How does a binder grip a surface where greasy patches lie right beside charged side chains? The target, a polyketide cyclase from Alphaproteobacteria, offers alanines and aromatic rings interspersed with aspartates, arginine and lysine. Its partner here is a 77-residue minibinder. All structures and outcomes come from a prediction model, so real binding may differ.

Target sequence: MASTEDVLNHHLTCFGAGDMEGVLADYTEESVMEVPDARLQGLDALRAAFTAFFADFGKGTPSFEMLRSSVNGEFAYIFWKAQTEDNDYHIGSDTFVIRDGKIVYQTFAAHIVPRN

Starting binder, the first lead: QTPMEQLFDALAKILKKKKEKAAAAGADDDDDDDEFEFSASEKEELQKQVEKYEKKPPGESSDFFYFIRILKTIAKR

The two are predicted to dock like this:
């Protein structure tokens, strides 16, 4: 089984590459992502979420800065900032629960401000 | 189910139908099919869903408006 750190690093690498199938390979049909106004479960819902994220991060040359990263047992945490062509992500925060080499639960929240 | 969950369900259905249509047509995925390339009818369906939920903001977070903006961008391309 891939370690918690291995899965986190694979996720970040695939997201940075815009690799939808690589990102989704780390999830299952039971996986849940919680965002402030939605609970998304399963690969169809996660594909929709990542389609939206990639529509933003796939434009221009986005920047990304990891402010903090920690791994403790099955838990991974990241705190970051980013800028896309359309948006400033003043901060972003994700928590991952990783079991048996898969992301079974994730939270995502960010302070997102449109650029203009 | 929240308006945002309903919006993601609508997008998921469009993406699933798009994938099924590509498979039925015998489309070769060697091209790295870009899931962001939407047909005119898919864009119209997406825009319809966005408009349906855009007018119901009470209790909605900034995440909702962010995703509304993203989906409108996809529908306009």

Every edit is to the binder, and each candidate is compared with the current lead.

## Positions 2 and 8

What does Thr2Leu + Phe8Trp do? It is predicted to bind much more weakly, with no reliable pose. In the current lead, Thr2 hydrogen bonds to the backbone of target Asp37, and Phe8, in helix 1, rests on target Leu40, Ala48 and Ala49. Leucine lacks the hydroxyl and tryptophan may be too bulky; either could be responsible.

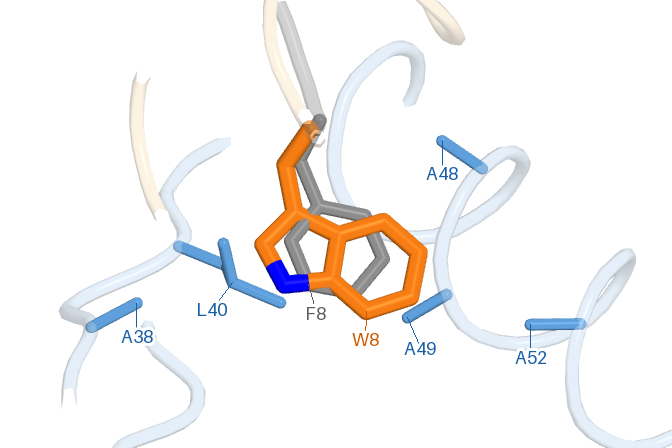
Phe8Trp by target Leu40, Ala48 and Ala49, with the old side chain gray, the new one orange and target residues blue. The close-ups each come from a single predicted structure, whose polar contacts are dashed; only those that persist from model to model count as bonds in the text.

## Positions 12, 35 and 66

How does Ala12Gln + Glu35Asn + Tyr66Glu fare? Predicted affinity is far lower, and the placement becomes uncertain. Binder Ala12 touches target Asp44, and Glu35 forms a salt bridge with target Arg47. Tyr66, in helix 3, lies against target Phe53, Asn87, Tyr89 and Ile112 and hydrogen bonds to Tyr89. Putting a charge in that largely nonpolar site is a plausible cause.

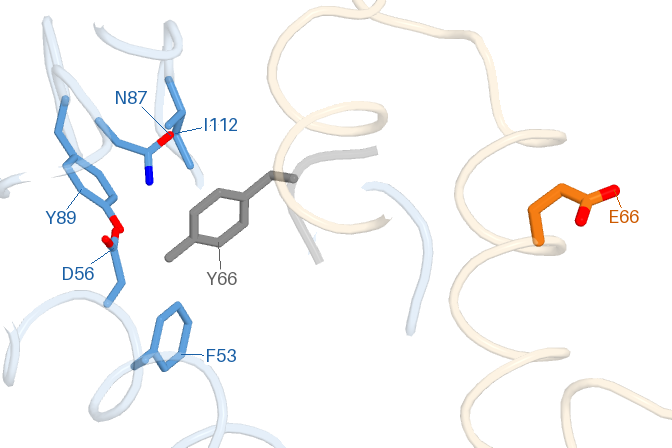
Tyr66Glu overlaid on the lead's pose, near target Phe53, Tyr89 and Ile112.

## Positions 35, 69 and 73

What follows from Glu35Phe + Arg69Phe + Thr73Asp? Predicted affinity is about the same, so the current lead stays. Phe35 gives up the salt bridge to target Arg47 and meets target Met20 and Phe54. Phe69 trades a hydrogen bond to target Asn87 and packing on Pro114 for contact with Asp86. Asp73 pairs with target Lys59 but sits near the like-charged Asp86. Gains and losses may cancel.

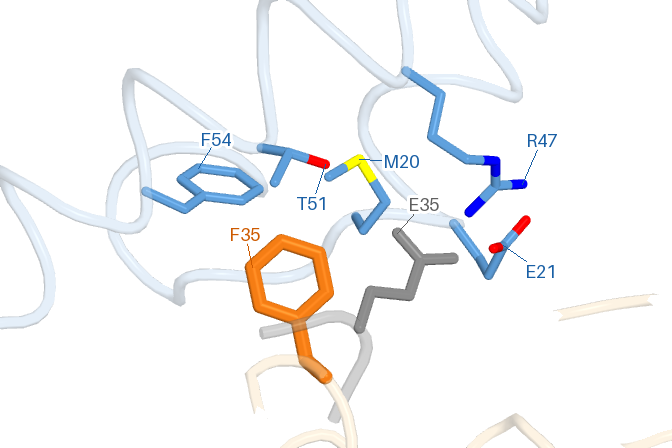
Glu35Phe among target Met20, Arg47 and Phe54.

## Positions 8, 36 and 64

Does Phe8Lys + Phe36Met + Phe64Tyr help or hurt? It is expected to hurt badly, leaving no trustworthy pose. Lysine would bring a charge to the nonpolar patch around target Leu40, probably at a high cost in lost hydration. The binder also loses the Phe36 ring that covers target Thr51 and Phe54, while Phe64 only grazes target Asp37.

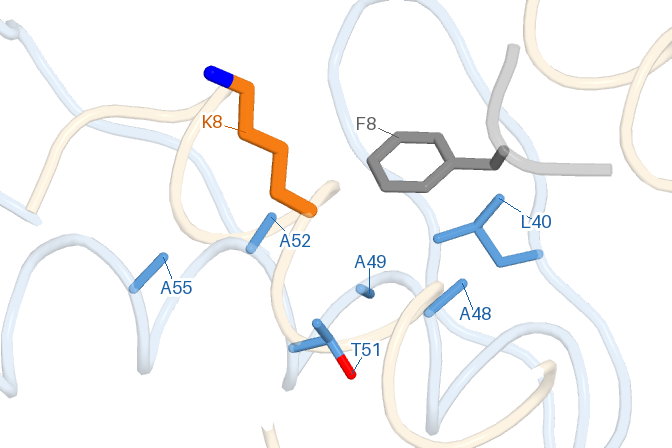
Phe8Lys overlaid on the lead's pose, near target Leu40, Ala48 and Ala49.

## Positions 4, 63 and 64

What about Met4Arg + Asp63Phe + Phe64Tyr? This candidate is predicted to destabilize the complex severely, and it has no dependable placement. Binder Met4 lies on target Asp37 and Ala38, and Asp63 on target Pro36. Three larger side chains may crowd this loop and the adjoining strand.

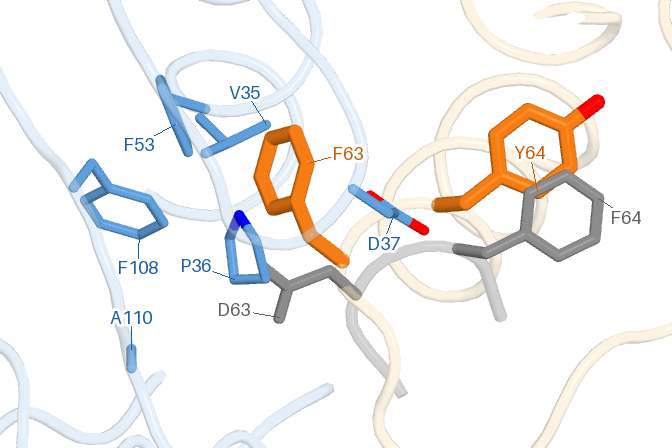
Asp63Phe and Phe64Tyr near target Val35, Pro36, Asp37 and Phe108.

## Positions 8, 60 and 69

How does Phe8Leu + Glu60Asp + Arg69Tyr compare? It is expected to be a far weaker binder, without a settled pose. Leucine keeps position 8 nonpolar, aspartate keeps the negative charge that sits near target Asp37, and tyrosine replaces the arginine bonded to target Asn87. The earlier contacts do not explain so large a drop.

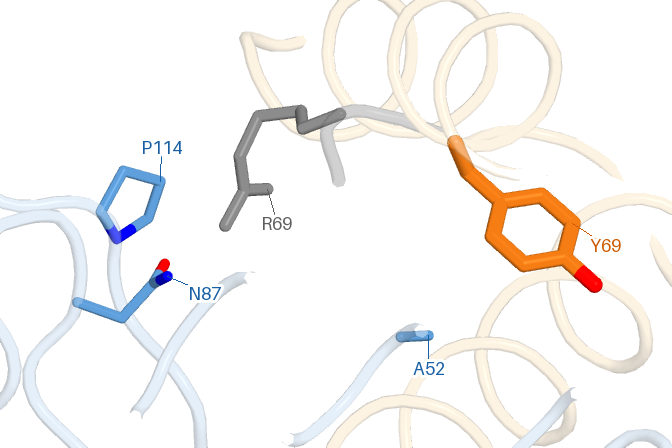
Arg69Tyr overlaid on the lead's pose, near target Asn87 and Pro114.

## Positions 8 and 33

What does Phe8Ile + Asp33Ala do? It is predicted to bind more tightly and becomes the current lead. Ile8 keeps contact with target Leu40 and shifts from Ala48 and Ala49 to Ala45, suggesting that a compact, branched side chain suits this patch. Loop position 33 has no lasting target contact before or after, but may still contribute. The predicted gain comes despite binder Glu35 losing its salt bridge and Phe67 losing contact with target Phe53.

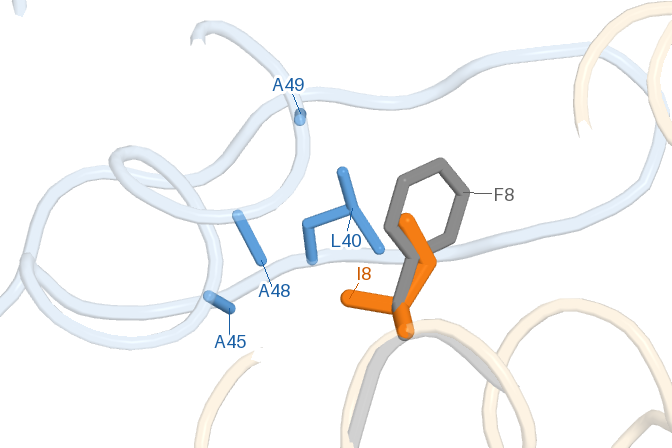
Phe8Ile beside target Leu40, Ala45, Ala48 and Ala49.

## Positions 11, 35 and 60

Where does Leu11Phe + Glu35Arg + Glu60Asp leave the design? Predicted affinity is higher, and all three edits carry forward. Binder Leu11 touches only target Ala48, whereas Phe11 reaches Thr51 too. Glu35 merely brushes target Met20, while Arg35 hydrogen bonds to the backbone of target Gly18. The shorter Asp60 no longer sits close to target Asp37. Broader packing, the new bond and reduced repulsion could each matter.

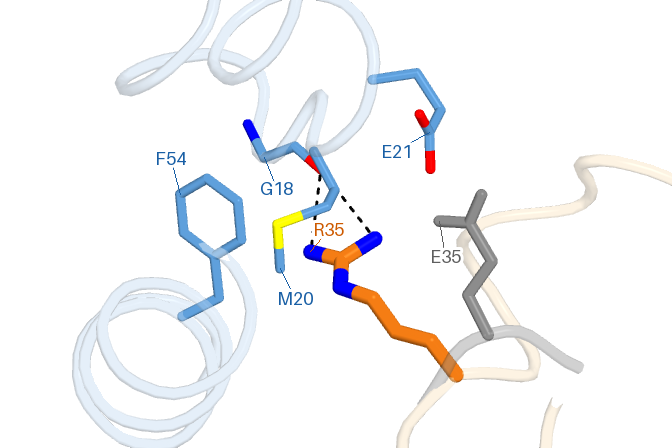
Glu35Arg near target Gly18, Met20 and Glu21.

## Positions 5, 19 and 69

Is Glu5Tyr + Lys19Glu + Arg69Trp expected to help? No, it is expected to hurt greatly, and no clear pose emerges. Replacing binder Lys19 should relieve repulsion from target Arg47. However, Glu5 lies on target Ala38 and hydrogen bonds to the backbone of Arg39, and Arg69 bonds to target Asn87. Losing those polar links to bulky rings may outweigh any relief.

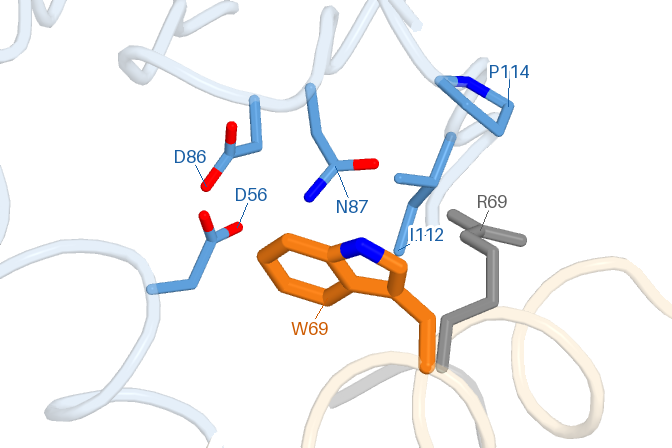
Arg69Trp near target Asp86, Asn87 and Pro114.

## Positions 11, 64 and 69

What happens with Phe11Leu + Phe64Gln + Arg69Glu? The binder is predicted to bind far more weakly and cannot be placed with confidence. Leucine at 11 holds a pose in earlier leads, so suspicion falls more on the other edits. Glu69 reverses the charge near target Asn87 and the acidic Asp86. Phe64 hardly meets the target, but its ring might support the binder's own fold.

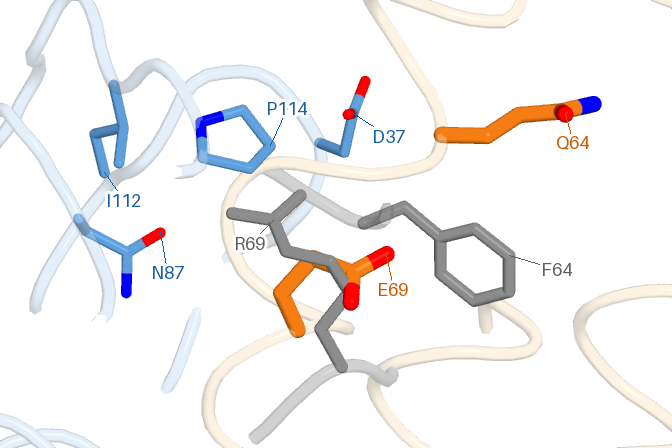
Arg69Glu and Phe64Gln overlaid on the lead's pose, near target Asp37, Asn87 and Pro114.

## Positions 5, 64 and 66

How does Glu5Pro + Phe64Tyr + Tyr66Phe turn out? It is predicted to destabilize the complex greatly, leaving the pose in doubt. Proline cannot reproduce the Glu5 bond to target Arg39 and may distort helix 1. Phe66 lacks the hydroxyl for bonding to target Tyr89. Phe64Tyr again accompanies a steep predicted loss, though it is never tested alone.

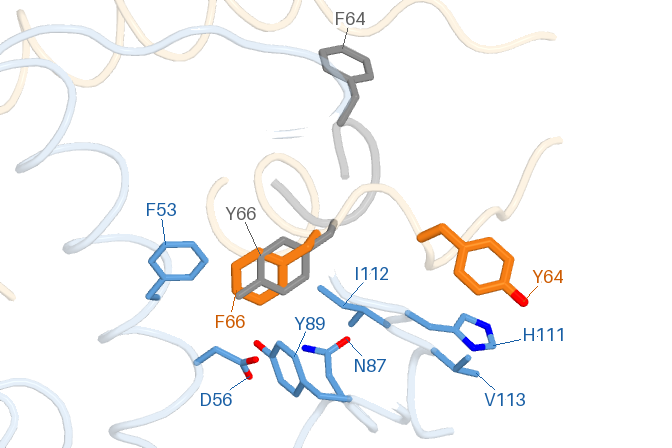
Tyr66Phe and Phe64Tyr overlaid on the lead's pose, near target Phe53, Tyr89 and Ile112.

## Positions 4, 16 and 63

What does Met4Leu + Lys16Tyr + Asp63Met bring? It is expected to be a stronger binder and takes over as the current lead. Asp63 hydrogen bonds to the backbone of target Asp37 but also sits near its negative charge. The neutral Met63 instead nestles against target Val35, Pro36 and Phe108, plausibly a better match. Leu4 releases target Val35 and keeps Asp37 and Ala38, while Tyr16 forfeits the salt bridge to target Asp44.

Nearby, the backbone of binder Phe64 now bonds to target Asp37, and Phe67 gains contact with target Ala49 and Phe53. No single edit can claim the credit.

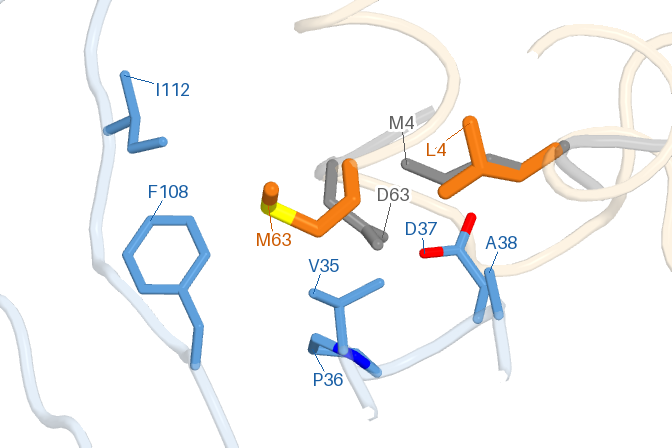
Asp63Met and Met4Leu around target Val35, Pro36, Asp37 and Phe108.

## Positions 2, 19 and 74

How does Thr2Lys + Lys19Tyr + Ile74Phe fare? Predicted affinity is much lower, with no convincing pose. Tyr19 removes a positive charge near target Arg47, but the other edits may cost more. Lys2 replaces the threonine bonded to the backbone of target Asp37, and Phe74 may be too large where Ile74 meets target Ala55.

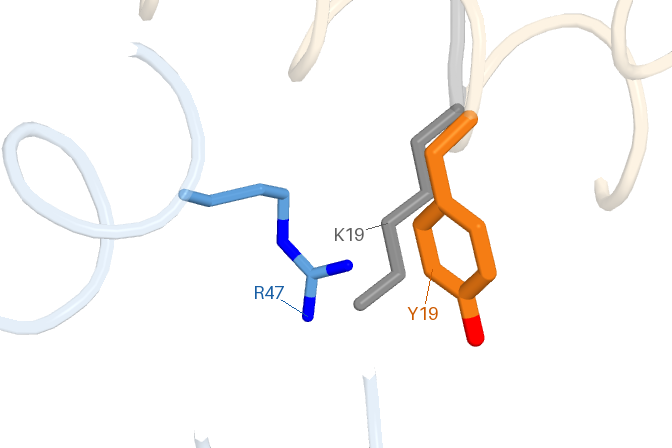
Lys19Tyr overlaid on the lead's pose, near target Arg47.

## Positions 11, 38 and 69

What is the effect of Phe11His + Phe38Glu + Arg69His? It is expected to be a much weaker binder whose position is unresolved. Histidine is more polar than the Phe11 ring covering target Ala48 and Thr51, and may be too short to replace Arg69 at target Asn87. Binder Phe38 only skims target Thr51, so a charge there might act through the binder's fold.

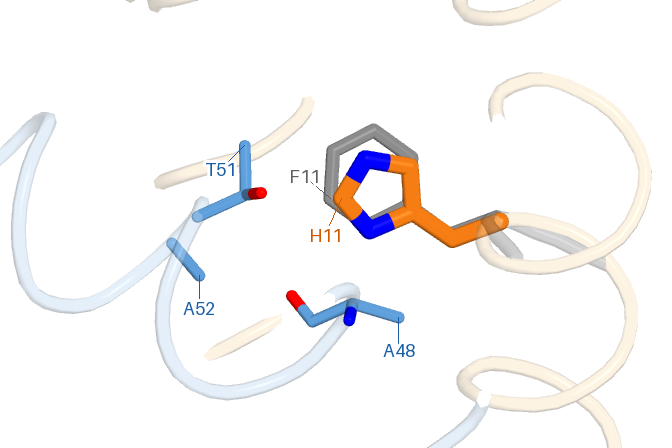
Phe11His near target Ala48, Thr51 and Ala52.

## Positions 8, 67 and 77

What about Ile8Val + Phe67Tyr + Arg77Lys? It is predicted to bind more weakly, though it keeps a pose. Val8 preserves contact with target Leu40 and Ala45. Tyr67 gains a hydrogen bond to the backbone of target Ala48 and stays on Ala52, but leaves Ala49 and Phe53. Lys77 loses the arginine's bond to the backbone of target Ala55 and its contact with Lys59. The new bond apparently does not repay these losses.

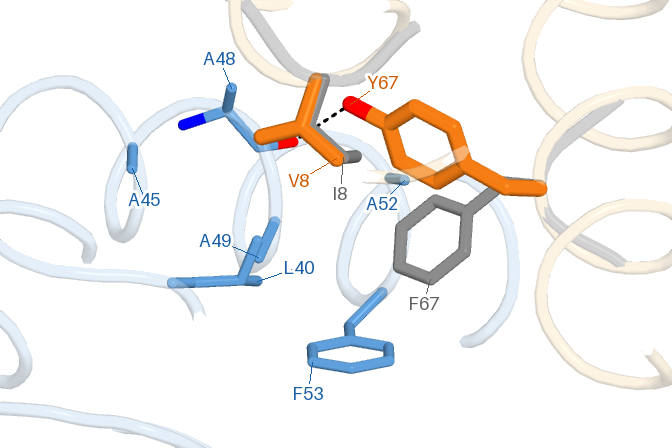
Phe67Tyr and Ile8Val near target Leu40, Ala45, Ala48, Ala52 and Phe53.

## Positions 8, 31 and 74

Does Ile8Met + Asp31Asn + Ile74Pro help or hurt? It is expected to hurt severely, and the placement is unreliable. Asn31 removes a like charge beside target Glu21. However, proline may disrupt helix 3 where it meets target Ala55, and flexible methionine may fit target Leu40 and Ala45 less snugly than isoleucine.

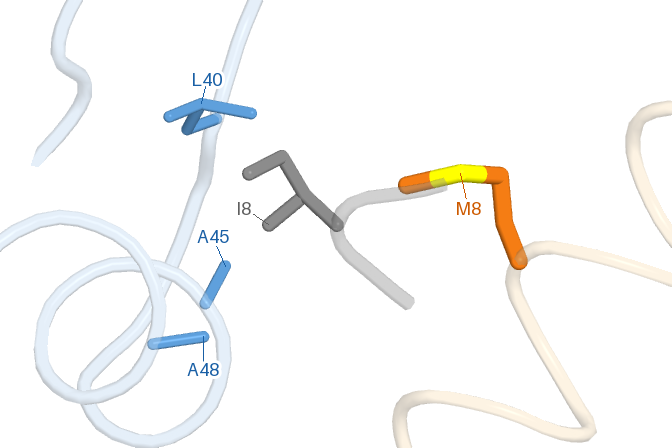
Ile8Met overlaid on the lead's pose, near target Leu40, Ala45 and Ala48.

## Positions 4 and 11

What does Leu4Glu + Phe11Tyr do? Predicted affinity falls sharply, and no credible pose remains. Glu4 would put a negative charge where leucine rests on target Asp37 and Ala38. Tyr11 adds a hydroxyl by target Ala48 and Thr51, where it may lack room or a partner. Either could explain the loss.

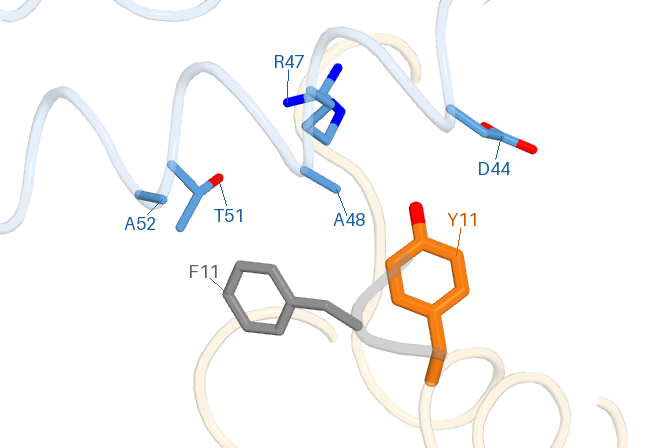
Phe11Tyr overlaid on the lead's pose, near target Ala48 and Thr51.

## What the target wants

The best design carries Met4Leu + Phe8Ile + Leu11Phe + Lys16Tyr + Asp33Ala + Glu35Arg + Glu60Asp + Asp63Met. It is predicted to bind far more tightly than the start, with a confidently modelled interface.

Final binder: QTPLEQLIDAFAKILYKKKEKAAAAGADDDDDADRFEFSASEKEELQKQVEKYEKKPPGDSSMFFYFIRILKTIAKR

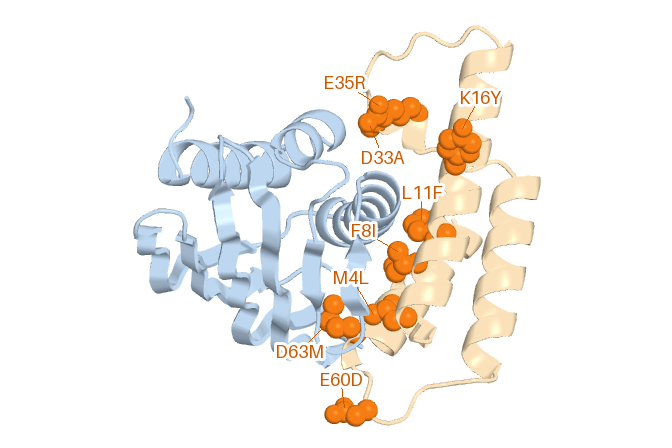
The final complex, with the target pale blue, the binder pale orange and side chains that differ from the start as orange spheres.

Because every candidate combines edits, preferences at single positions are inferences. On helix 1, the predictions favor nonpolar side chains of suitable size: Leu4 on target Asp37 and Ala38, compact Ile8 on target Leu40 and Ala45, and Phe11 and Leu15 over target Ala48 and Thr51.

On helix 3, they favor neutral Met63 against target Val35, Pro36 and Phe108, and Phe67 over target Ala49, Ala52 and Phe53. Tyr66 supplies both a ring and a hydrogen bond to target Tyr89, while Ile70 and Ile74 cover target Ala52 and Ala55.

The favored design also keeps hydrogen bonds from binder Thr2, Glu5 and Arg77 to the target's backbone, and from Arg69 to target Asn87, although one candidate with Phe69 holds level. The starting salt bridges to target Asp44 and Arg47 appear dispensable.

The predictions argue against charges at binder positions 4, 8 and 66, polar rings at 11, replacing Phe64, proline in the helices, and acids close to target Asp37.